The target is a cytochrome oxidase subunit II copper A binding domain-containing protein from Pseudomonadota.

Target sequence: MHRRTMIALLAGSALGAARLAAETPAEIRISAKKFEFHPNRVTVKAGQPVMLVLTSEDRIHGFKMPDLGVRTDIVPGQETRVALLPTKPGSFTFFCDVFCGGGHEDMDGTLIVAA

Starting antibody Fv, numbered sequentially along each chain: VH: QVQLVQSGAEVKKPGASVKVSCKASGYTSYFLATNWMRQAPGQGLEWMGWIEDADDESTYADKFQGRVTFTLDTSISTAYMELSRLRSDDTAVYYCARMIIRLGGYKLRVIWGQGTLVTVSS VL: DVVMTQSPLSLPVTLGQPASISCRSSQSLLDKHKINKLHWYLQKPGQSPQLLIYEANNRASGVPDRFSGSGSGTDFTLKISRVEAEDVGVYYCMQVLEEPHTFGQGTKLEIK

Predicted complex (target, then binder):
Amino acid sequence: MHRRTMIALLAGSALGAARLAAETPAEIRISAKKFEFHPNRVTVKAGQPVMLVLTSEDRIHGFKMPDLGVRTDIVPGQETRVALLPTKPGSFTFFCDVFCGGGHEDMDGTLIVAA
Amino acid sequence: QVQLVQSGAEVKKPGASVKVSCKASGYTSYFLATNWMRQAPGQGLEWMGWIEDADDESTYADKFQGRVTFTLDTSISTAYMELSRLRSDDTAVYYCARMIIRLGGYKLRVIWGQGTLVTVSS
Amino acid sequence: DVVMTQSPLSLPVTLGQPASISCRSSQSLLDKHKINKLHWYLQKPGQSPQLLIYEANNRASGVPDRFSGSGSGTDFTLKISRVEAEDVGVYYCMQVLEEPHTFGQGTKLEIK
């Protein structure tokens, strides 16, 4: 099942720094290496804008979270940023979809969206 | 576009070794793994194993364990397969097949070399 | 080792007609993320194999949409909706879930 990519929406600043800070995405850093994501379990709140900041410690990896319509490469030496605005509570599996060796199929994690 | 060019045909005697090269040329890509297969005359395909491009780790099919070695020279984008203690039933076309991905894309691509005929006869 | 069994092994087809090739594995090819680790290749006469379908049902780049893959677990099918002269060759299924990776015996498609 394909889901649309969630886009973080920054509401236009109308009320100053406090309102702008409340709309700033929380950054959550996830590093990848054979055969794991760190952290592999991430909790966010429904309606909270999130910026996933993905890095690789060793080689190119994939990041696929199909129930939220997310797919991107994780390239060594750079940060890959994924904006999310998850609105529906639940558990959403993410996994590496770029072959990386004999433990590849266990390279996964969970994004938990709390009410 | 990426092309793989393998070394030329070889004629060997039983007991000898052969080293087949597989050079990538053209458009830059990320290589994930290099597989080696062979195909005896008139027969199907047989997987020999692979080498992971990022860390040079090799996995060999049990049938070839102890006789085959895969190596990479990333500075010239070339993979090698060396098969030792050749027998007449090693006569086959040997193929490299490299798994690749392009940045921004997530479709699997597998590019095959043209094949290298190795004939083992006394 | 995972045994891959193709049928038929010989497939004569009239131009413009559909063709169907079956591939069965001795064990499920689904991984924990529900991805079938099964590929289809075509080896045209005198050529190297080329990837047609990966992960059971995804067409590789440049493959015409008259080719489709279906099935899951242990039973897989490659279909050609309308066979053309350029489709002649040997079709292989290949599992990549377990080492050693293994191929089916091949299905030789010919125009009759």
């Amino acid at each position: 099942m394909h889901r649309r990519t969630m886009i973080a929406l920054l509401a236009g600043s109308a009320l100053g720094a406090a309102r702008l800070a409340a709309e700033t995405p929380a950054e959550i850093r996830i590093s990848a290496k054979k055969f794991e994501f760190h952290p592999n379990r991430v909790t966010v709140k429904a309606g909270q804008p999130v910026m996933l900041v993905l890095t690789s410690e060793d080689r190119i990896h994939g990041f696929k979270m199909p129930d939220l319509g997310v797919r991107t490469d994780i390239v060594p030496g750079q940060e890959t940023r994924v904006a999310l605005l998850p609105t529906k509570p639940g558990s959403f599996t993410f996994f590496c979809d770029v072959f990386c060796g004999g433990g590849h199929e266990d390279m996964d994690g969970t994004l938990i969206v709390a009410a | 576009q990426v092309q793989l060019v393998q070394s030329g045909a070889e004629v060997k005697k039983p007991g000898a070794s052969v080293k087949v090269s597989c050079k990538a040329s053209g458009y830059t890509s990320y290589f994930l793994a290099t597989n080696w297969m062979r195909q005896a005359p008139g027969q199907g395909l047989e997987w020999m194993g692979w080498i992971e491009d990022a860390d040079d780790e090799s996995t060999y099919a049990d049938k070839f364990q102890g006789r085959v070695t895969f190596t990479l020279d990333t500075s010239i984008s070339t993979a090698y397969m060396e098969l030792s203690r050749l027998r007449s039933d090693d006569t086959a076309v040997y193929y490299c097949a490299r798994m690749i991905i392009r940045l921004g894309g997530y479709k699997l691509r597998v590019i095959w070399g043209q094949g290298t005929l190795v004939t083992v006869s006394s | 080792d995972v045994v891959m069994t193709q049928s038929p092994l010989s497939l004569p087809v009239t131009l413009g007609q559909p063709a169907s090739i079956s591939c069965r594995s001795s064990q499920s090819l689904l991984d924990k993320h529900k991805i079938n680790k099964l590929h289809w290749y075509l080896q045209k006469p005198g050529q190297s194999p080329q990837l047609l379908i990966y992960e059971a049902n995804n067409r590789a780049s440049g493959v015409p949409d008259r080719f489709s893959g279906s099935g899951s677990g242990t039973d897989f099918t490659l279909k050609i909706s309308r066979v053309e002269a350029e489709d002649v060759g040997v079709y292989y299924c290949m599992q990549v879930l377990e080492e050693p990776h293994t191929f089916g015996q091949g299905t030789k498609l010919e125009i009759k």

Every structure here, like every gain, loss or tie in binding, is a computational estimate and not a measurement.

## Round 1: heavy E52D

Heavy Glu52, in CDR-H2, rests against the target's Gly101, and E52D shortens it by one carbon. Predicted affinity is essentially unchanged, so the starting design remains the incumbent, the best so far. Asp52 trades the glycine contact for salt bridges to target Lys34 and Arg59, suggesting that either acid can find a partner here.

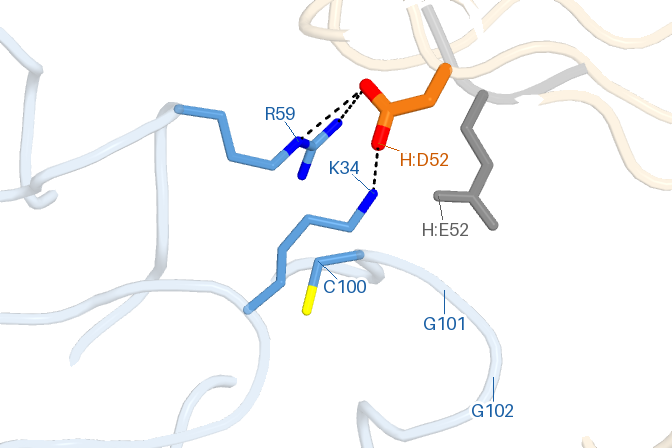
Heavy E52D, with the old side chain in gray, the new one in orange, and target residues including Lys34, Arg59 and Gly101 in blue. These views use one predicted model apiece and draw its polar contacts as dashes; the text follows the consensus of the predictions, so the two can differ.

## Round 2: heavy I101M and light K32N/H33M

Heavy Ile101, in CDR-H3, touches target Ile60 and Val98. In CDR-L1, light Lys32 forms salt bridges with target Asp106 and Asp108, while light His33 lies against Phe95 and hydrogen-bonds to Asp108.

With all three replaced, predicted binding is far weaker, and the antibody cannot be placed reliably. Losing the polar partners of the target's aspartates is a plausible cause, but no single mutation can be blamed.

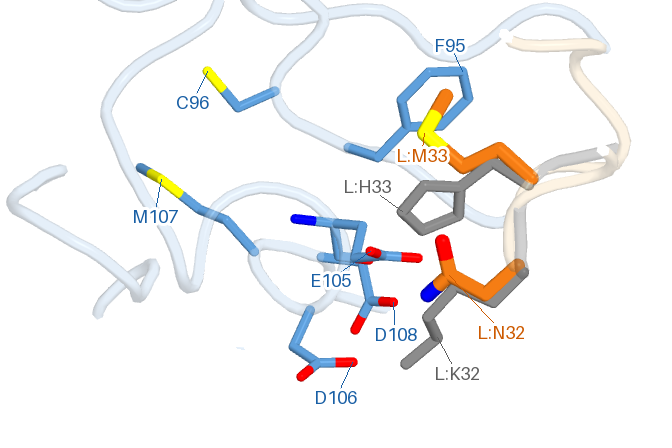
Light K32N/H33M, overlaid on the earlier pose, near target Phe95, Asp106 and Asp108.

## Round 3: heavy W50K

Heavy Trp50, in CDR-H2, packs against target Phe99. With lysine in its place, predicted affinity falls sharply. No dependable pose emerges, but a flexible, charged chain is probably a poor substitute for a broad ring beside phenylalanine.

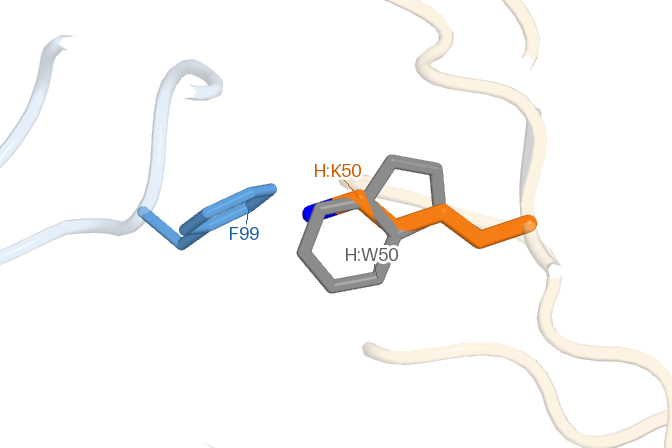
Heavy W50K, overlaid on the earlier pose, beside target Phe99.

## Round 4: light H33W

This mutation enlarges light His33, the partner of target Phe95 and Asp108. The calculation strongly disfavors it and leaves the binding geometry uncertain. Tryptophan may be too bulky to sit against Phe95 while keeping the hydrogen bond to Asp108.

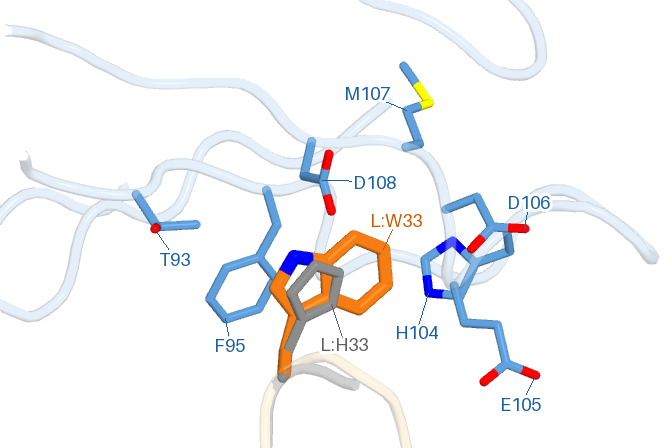
Light H33W, overlaid on the earlier pose, near target Phe95 and Asp108.

## Round 5: heavy E52R

E52R reverses the charge of heavy Glu52, next to target Gly101. The variant is predicted to bind much more weakly. Its pose is unresolved, though repulsion from target Lys34 and Arg59 would fit the earlier tolerance of aspartate.

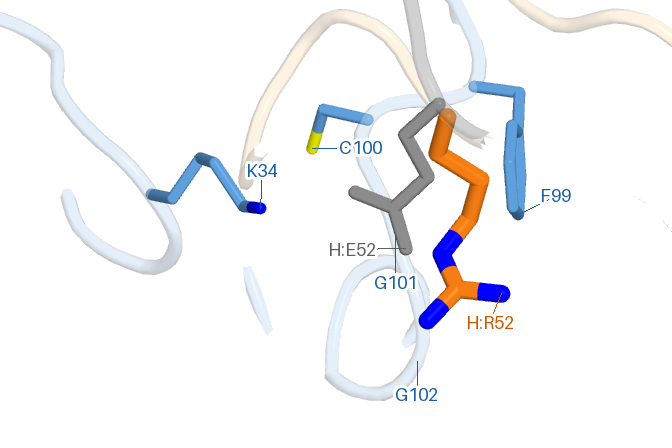
Heavy E52R, overlaid on the earlier pose, near target Lys34 and Gly101.

## Round 6: heavy Y30D/I100Y and light H101Y

Heavy Tyr30, in CDR-H1, leans on target Ile60. Heavy Ile100 in CDR-H3 and light His101 in CDR-L3 have no consistent target contact. Predicted affinity rises with the three mutations, and this variant becomes the incumbent.

Asp30 only grazes target Arg59 and Ile60, and neither new tyrosine steadily engages the target. Heavy Glu52 gains a hydrogen bond to the backbone of target Gly102, but the contacts do not reveal which mutation helps.

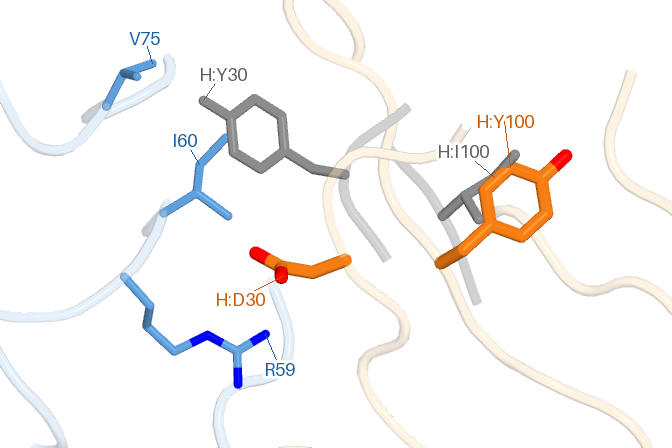
Heavy Y30D/I100Y with target Arg59, Ile60 and Val75.

## Round 7: heavy E52R

In the new incumbent, heavy Glu52 touches target Gly101 and hydrogen-bonds to Gly102. Substituting arginine makes predicted binding far weaker here too, again without a trustworthy pose. The same result in two backgrounds suggests that a long, positive side chain does not suit this spot.

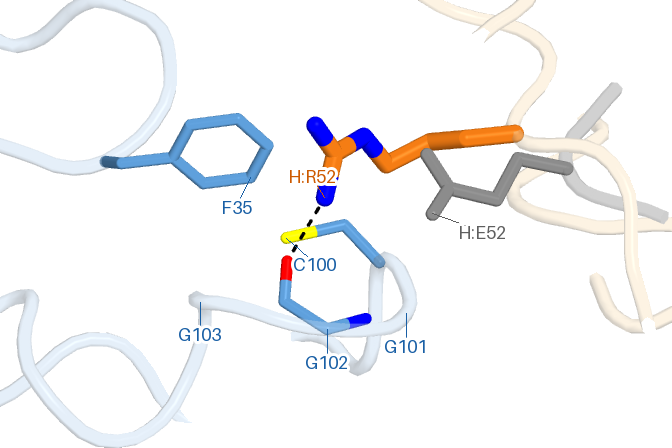
Heavy E52R near target Phe35, Gly101 and Gly102.

## Round 8: heavy D30Y

Heavy Asp30, in marginal contact with target Arg59 and Ile60, returns to tyrosine. Predicted affinity is much higher, making this the incumbent.

Tyr30 again covers Ile60, whose hydrocarbon side chain likely prefers a ring to a charge. CDR-H2 also shifts: heavy Glu52 leaves the target glycines for a salt bridge with Arg59, and heavy Glu57 pairs with Lys34 and touches Gly101. Only heavy I100Y and light H101Y now differ from the start, so one or both must supply the advantage over it.

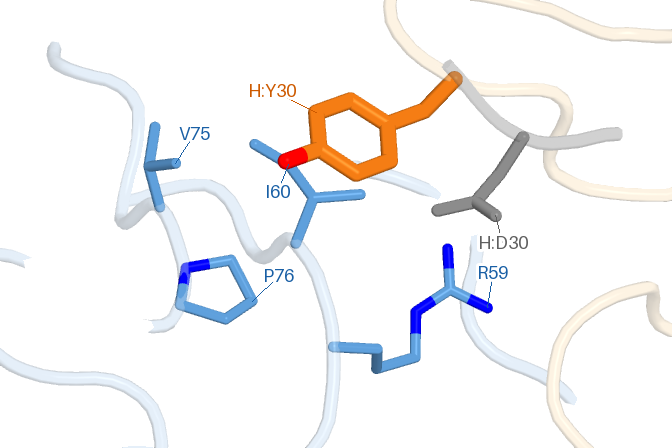
Heavy D30Y beside target Arg59 and Ile60.

## Round 9: light Y101P

Light Tyr101, which just brushes target Phe99, becomes proline. Predicted affinity falls steeply. Proline makes no lasting target contact, heavy Trp50 loses its packing against target Gly101 and Gly102, and heavy Glu57 slips off Gly101. The tyrosine may support neighboring binder residues, or proline may distort CDR-L3.

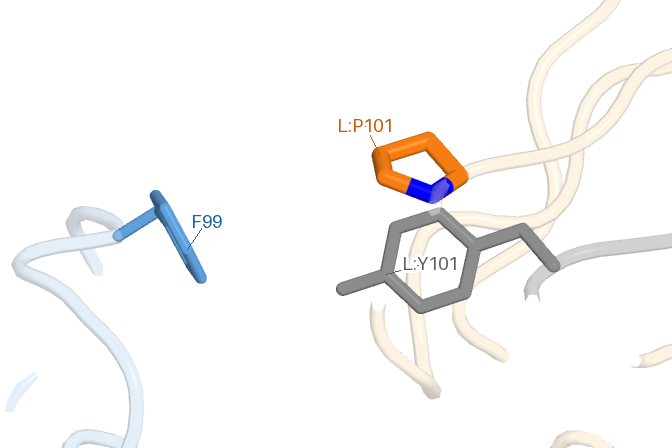
Light Y101P near target Phe99.

## Round 10: heavy T28I/I101V/Y106K

Heavy Thr28, in CDR-H1, has no regular target partner. In CDR-H3, heavy Ile101 meets target Ile60 and Val98, and heavy Tyr106 lies against Arg71. The triple mutant is strongly disfavored by the calculation.

Ile28 stays out of contact, Val101 keeps Ile60 but loses Val98, and Lys106 disengages. Lost CDR-H3 packing is the likely cost, though the mutations' shares cannot be separated.

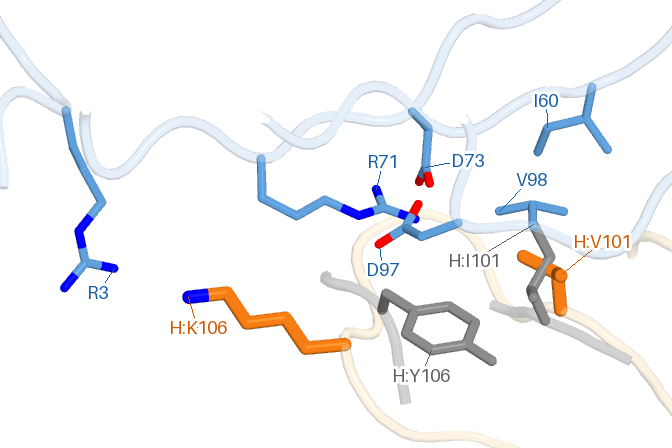
Heavy I101V/Y106K with target Ile60, Arg71 and Val98.

## Round 11: heavy Y106R

Here heavy Tyr106, the neighbor of target Arg71, changes alone. Predicted binding is weaker. Like lysine before it, arginine finds no stable contact, probably because a tyrosine ring can lie along Arg71 whereas another positive charge is repelled.

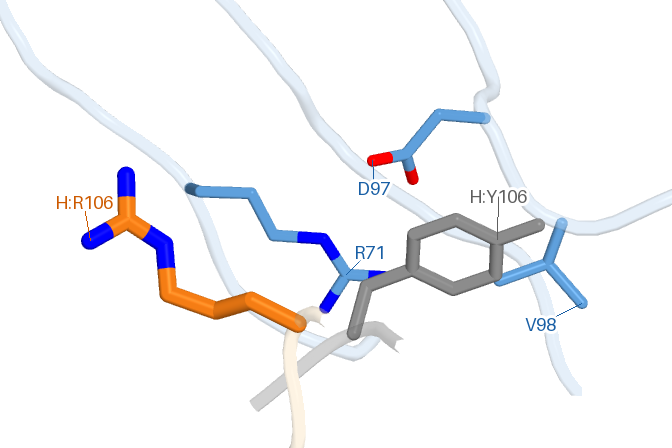
Heavy Y106R near target Arg71, Asp97 and Val98.

## Round 12: heavy W50L

In the incumbent, heavy Trp50 spans target Phe99, Gly101 and Gly102. The leucine variant is predicted to bind more weakly. Leu50 hardly reaches Phe99, heavy Glu52 loses its salt bridge to Arg59, and heavy Glu57 lets go of the glycines. Leucine seems too small to cover this target loop.

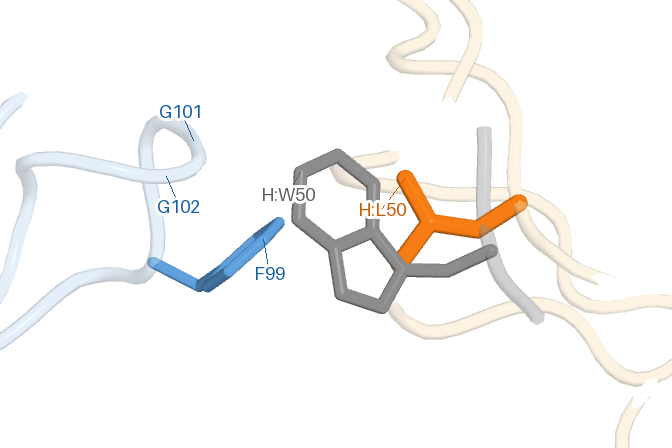
Heavy W50L with target Phe99, Gly101 and Gly102.

## Round 13: heavy L103F

Heavy Leu103, in CDR-H3, sits against Asp73 and Val75 on a target strand. With phenylalanine there, predicted affinity is far lower. The ring makes no steady contact, heavy Glu52 moves from target Arg59 to Gly101, and heavy Glu57 loses the glycines. A larger, flatter side chain apparently fits this surface poorly.

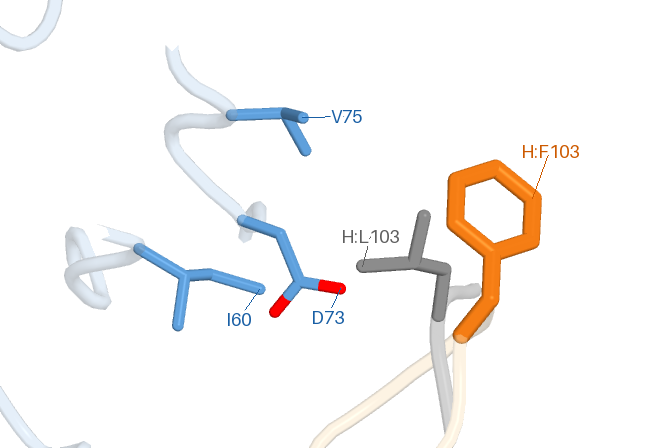
Heavy L103F near target Ile60, Asp73 and Val75.

## Round 14: heavy A54E/E57K and light Y101A

In CDR-H2, heavy Ala54 touches target Arg59, while heavy Glu57 engages Lys34, Gly101 and the Gly102 backbone. Light Tyr101 skims target Phe99. Predicted affinity falls when all three change.

Glu54 forms salt bridges with target Lys34 and Arg59, but Lys57 and Ala101 lack steady contacts. Heavy Trp50 also loses Gly102, and heavy Glu52 its bridge to Arg59. Together, these losses seem to outweigh the new charge pairs.

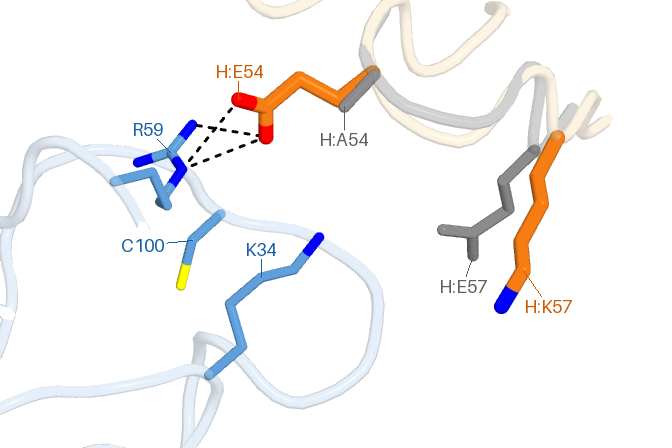
Heavy A54E/E57K near target Lys34 and Arg59, with the old binder overlaid on the new pose.

## Round 15: heavy L103Q

L103Q puts a polar amide where heavy Leu103 meets target Asp73 and Val75. The result is much weaker predicted binding. Gln103 merely grazes target Gln78, and heavy Glu57 again loses the glycines. Taken with round 13, this suggests that both leucine's shape and its hydrophobicity matter.

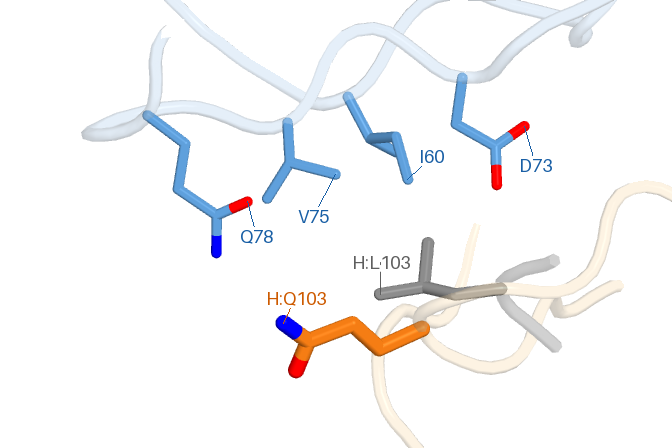
Heavy L103Q with target Asp73, Val75 and Gln78.

## Round 16: heavy W50I

Isoleucine replaces heavy Trp50 over target Phe99, Gly101 and Gly102. Predicted affinity is lower. Ile50 holds Phe99 but misses the glycines, and heavy Glu52 and Glu57 lose their respective salt bridges to Arg59 and Lys34. Contact with Phe99 alone appears insufficient to replace tryptophan's broad face.

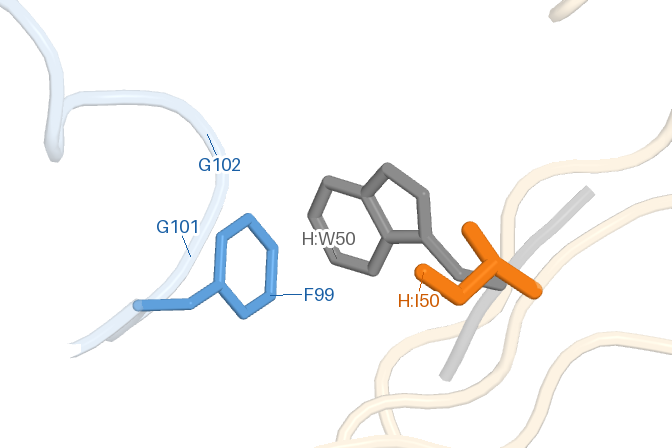
Heavy W50I with target Phe99, Gly101 and Gly102.

## Round 17: heavy A54Y

Heavy Ala54 offers target Arg59 only a methyl side chain. The tyrosine variant is predicted to bind more tightly and becomes the incumbent. Tyr54 lies against both Asp58 and Arg59, and heavy Asp55 adds packing against target Lys34. The ring probably helps by covering more surface while leaving nearby salt bridges intact.

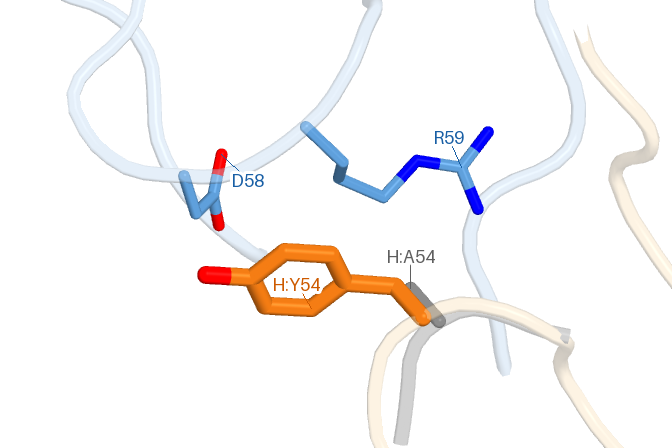
Heavy A54Y beside target Asp58 and Arg59.

## What this target wants

The best design overall comes from round 17 and carries heavy A54Y/I100Y and light H101Y. Its predicted binding is far stronger than the start's, and its interface is modelled with confidence.

Final sequence: VH: QVQLVQSGAEVKKPGASVKVSCKASGYTSYFLATNWMRQAPGQGLEWMGWIEDYDDESTYADKFQGRVTFTLDTSISTAYMELSRLRSDDTAVYYCARMYIRLGGYKLRVIWGQGTLVTVSS VL: DVVMTQSPLSLPVTLGQPASISCRSSQSLLDKHKINKLHWYLQKPGQSPQLLIYEANNRASGVPDRFSGSGSGTDFTLKISRVEAEDVGVYYCMQVLEEPYTFGQGTKLEIK

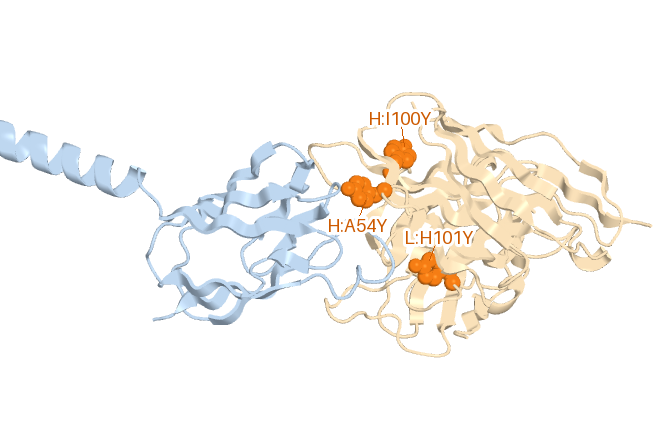
The final complex, with the target in pale blue, the binder in pale orange, and side chains that differ from the start as orange spheres.

The predictions favor aromatic rings at several heavy-chain positions: Trp50 across target Phe99, Gly101 and Gly102, Tyr30 on Ile60, Tyr54 on Asp58 and Arg59, and Tyr106 along Arg71. Against target Val75, they prefer leucine at heavy 103. Around target Lys34 and Arg59, the favored design keeps acids at heavy 52, 55 and 57. Only position 52 is varied alone, and there glutamate and aspartate fare alike.

The calculations also favor retaining light His33 against target Phe95 and Asp108. Support for light Lys32 beside the target's aspartates, and for heavy Ile101 on Ile60, comes from combined mutations and is less certain. Tyrosines at heavy 100 and light 101 are favored as a pair despite little direct contact.

The changes to avoid, by these predictions, are positive charges at heavy 50, 52 or 106, smaller aliphatic residues at heavy 50, aspartate at heavy 30, phenylalanine or glutamine at heavy 103, tryptophan at light 33 and proline at light 101.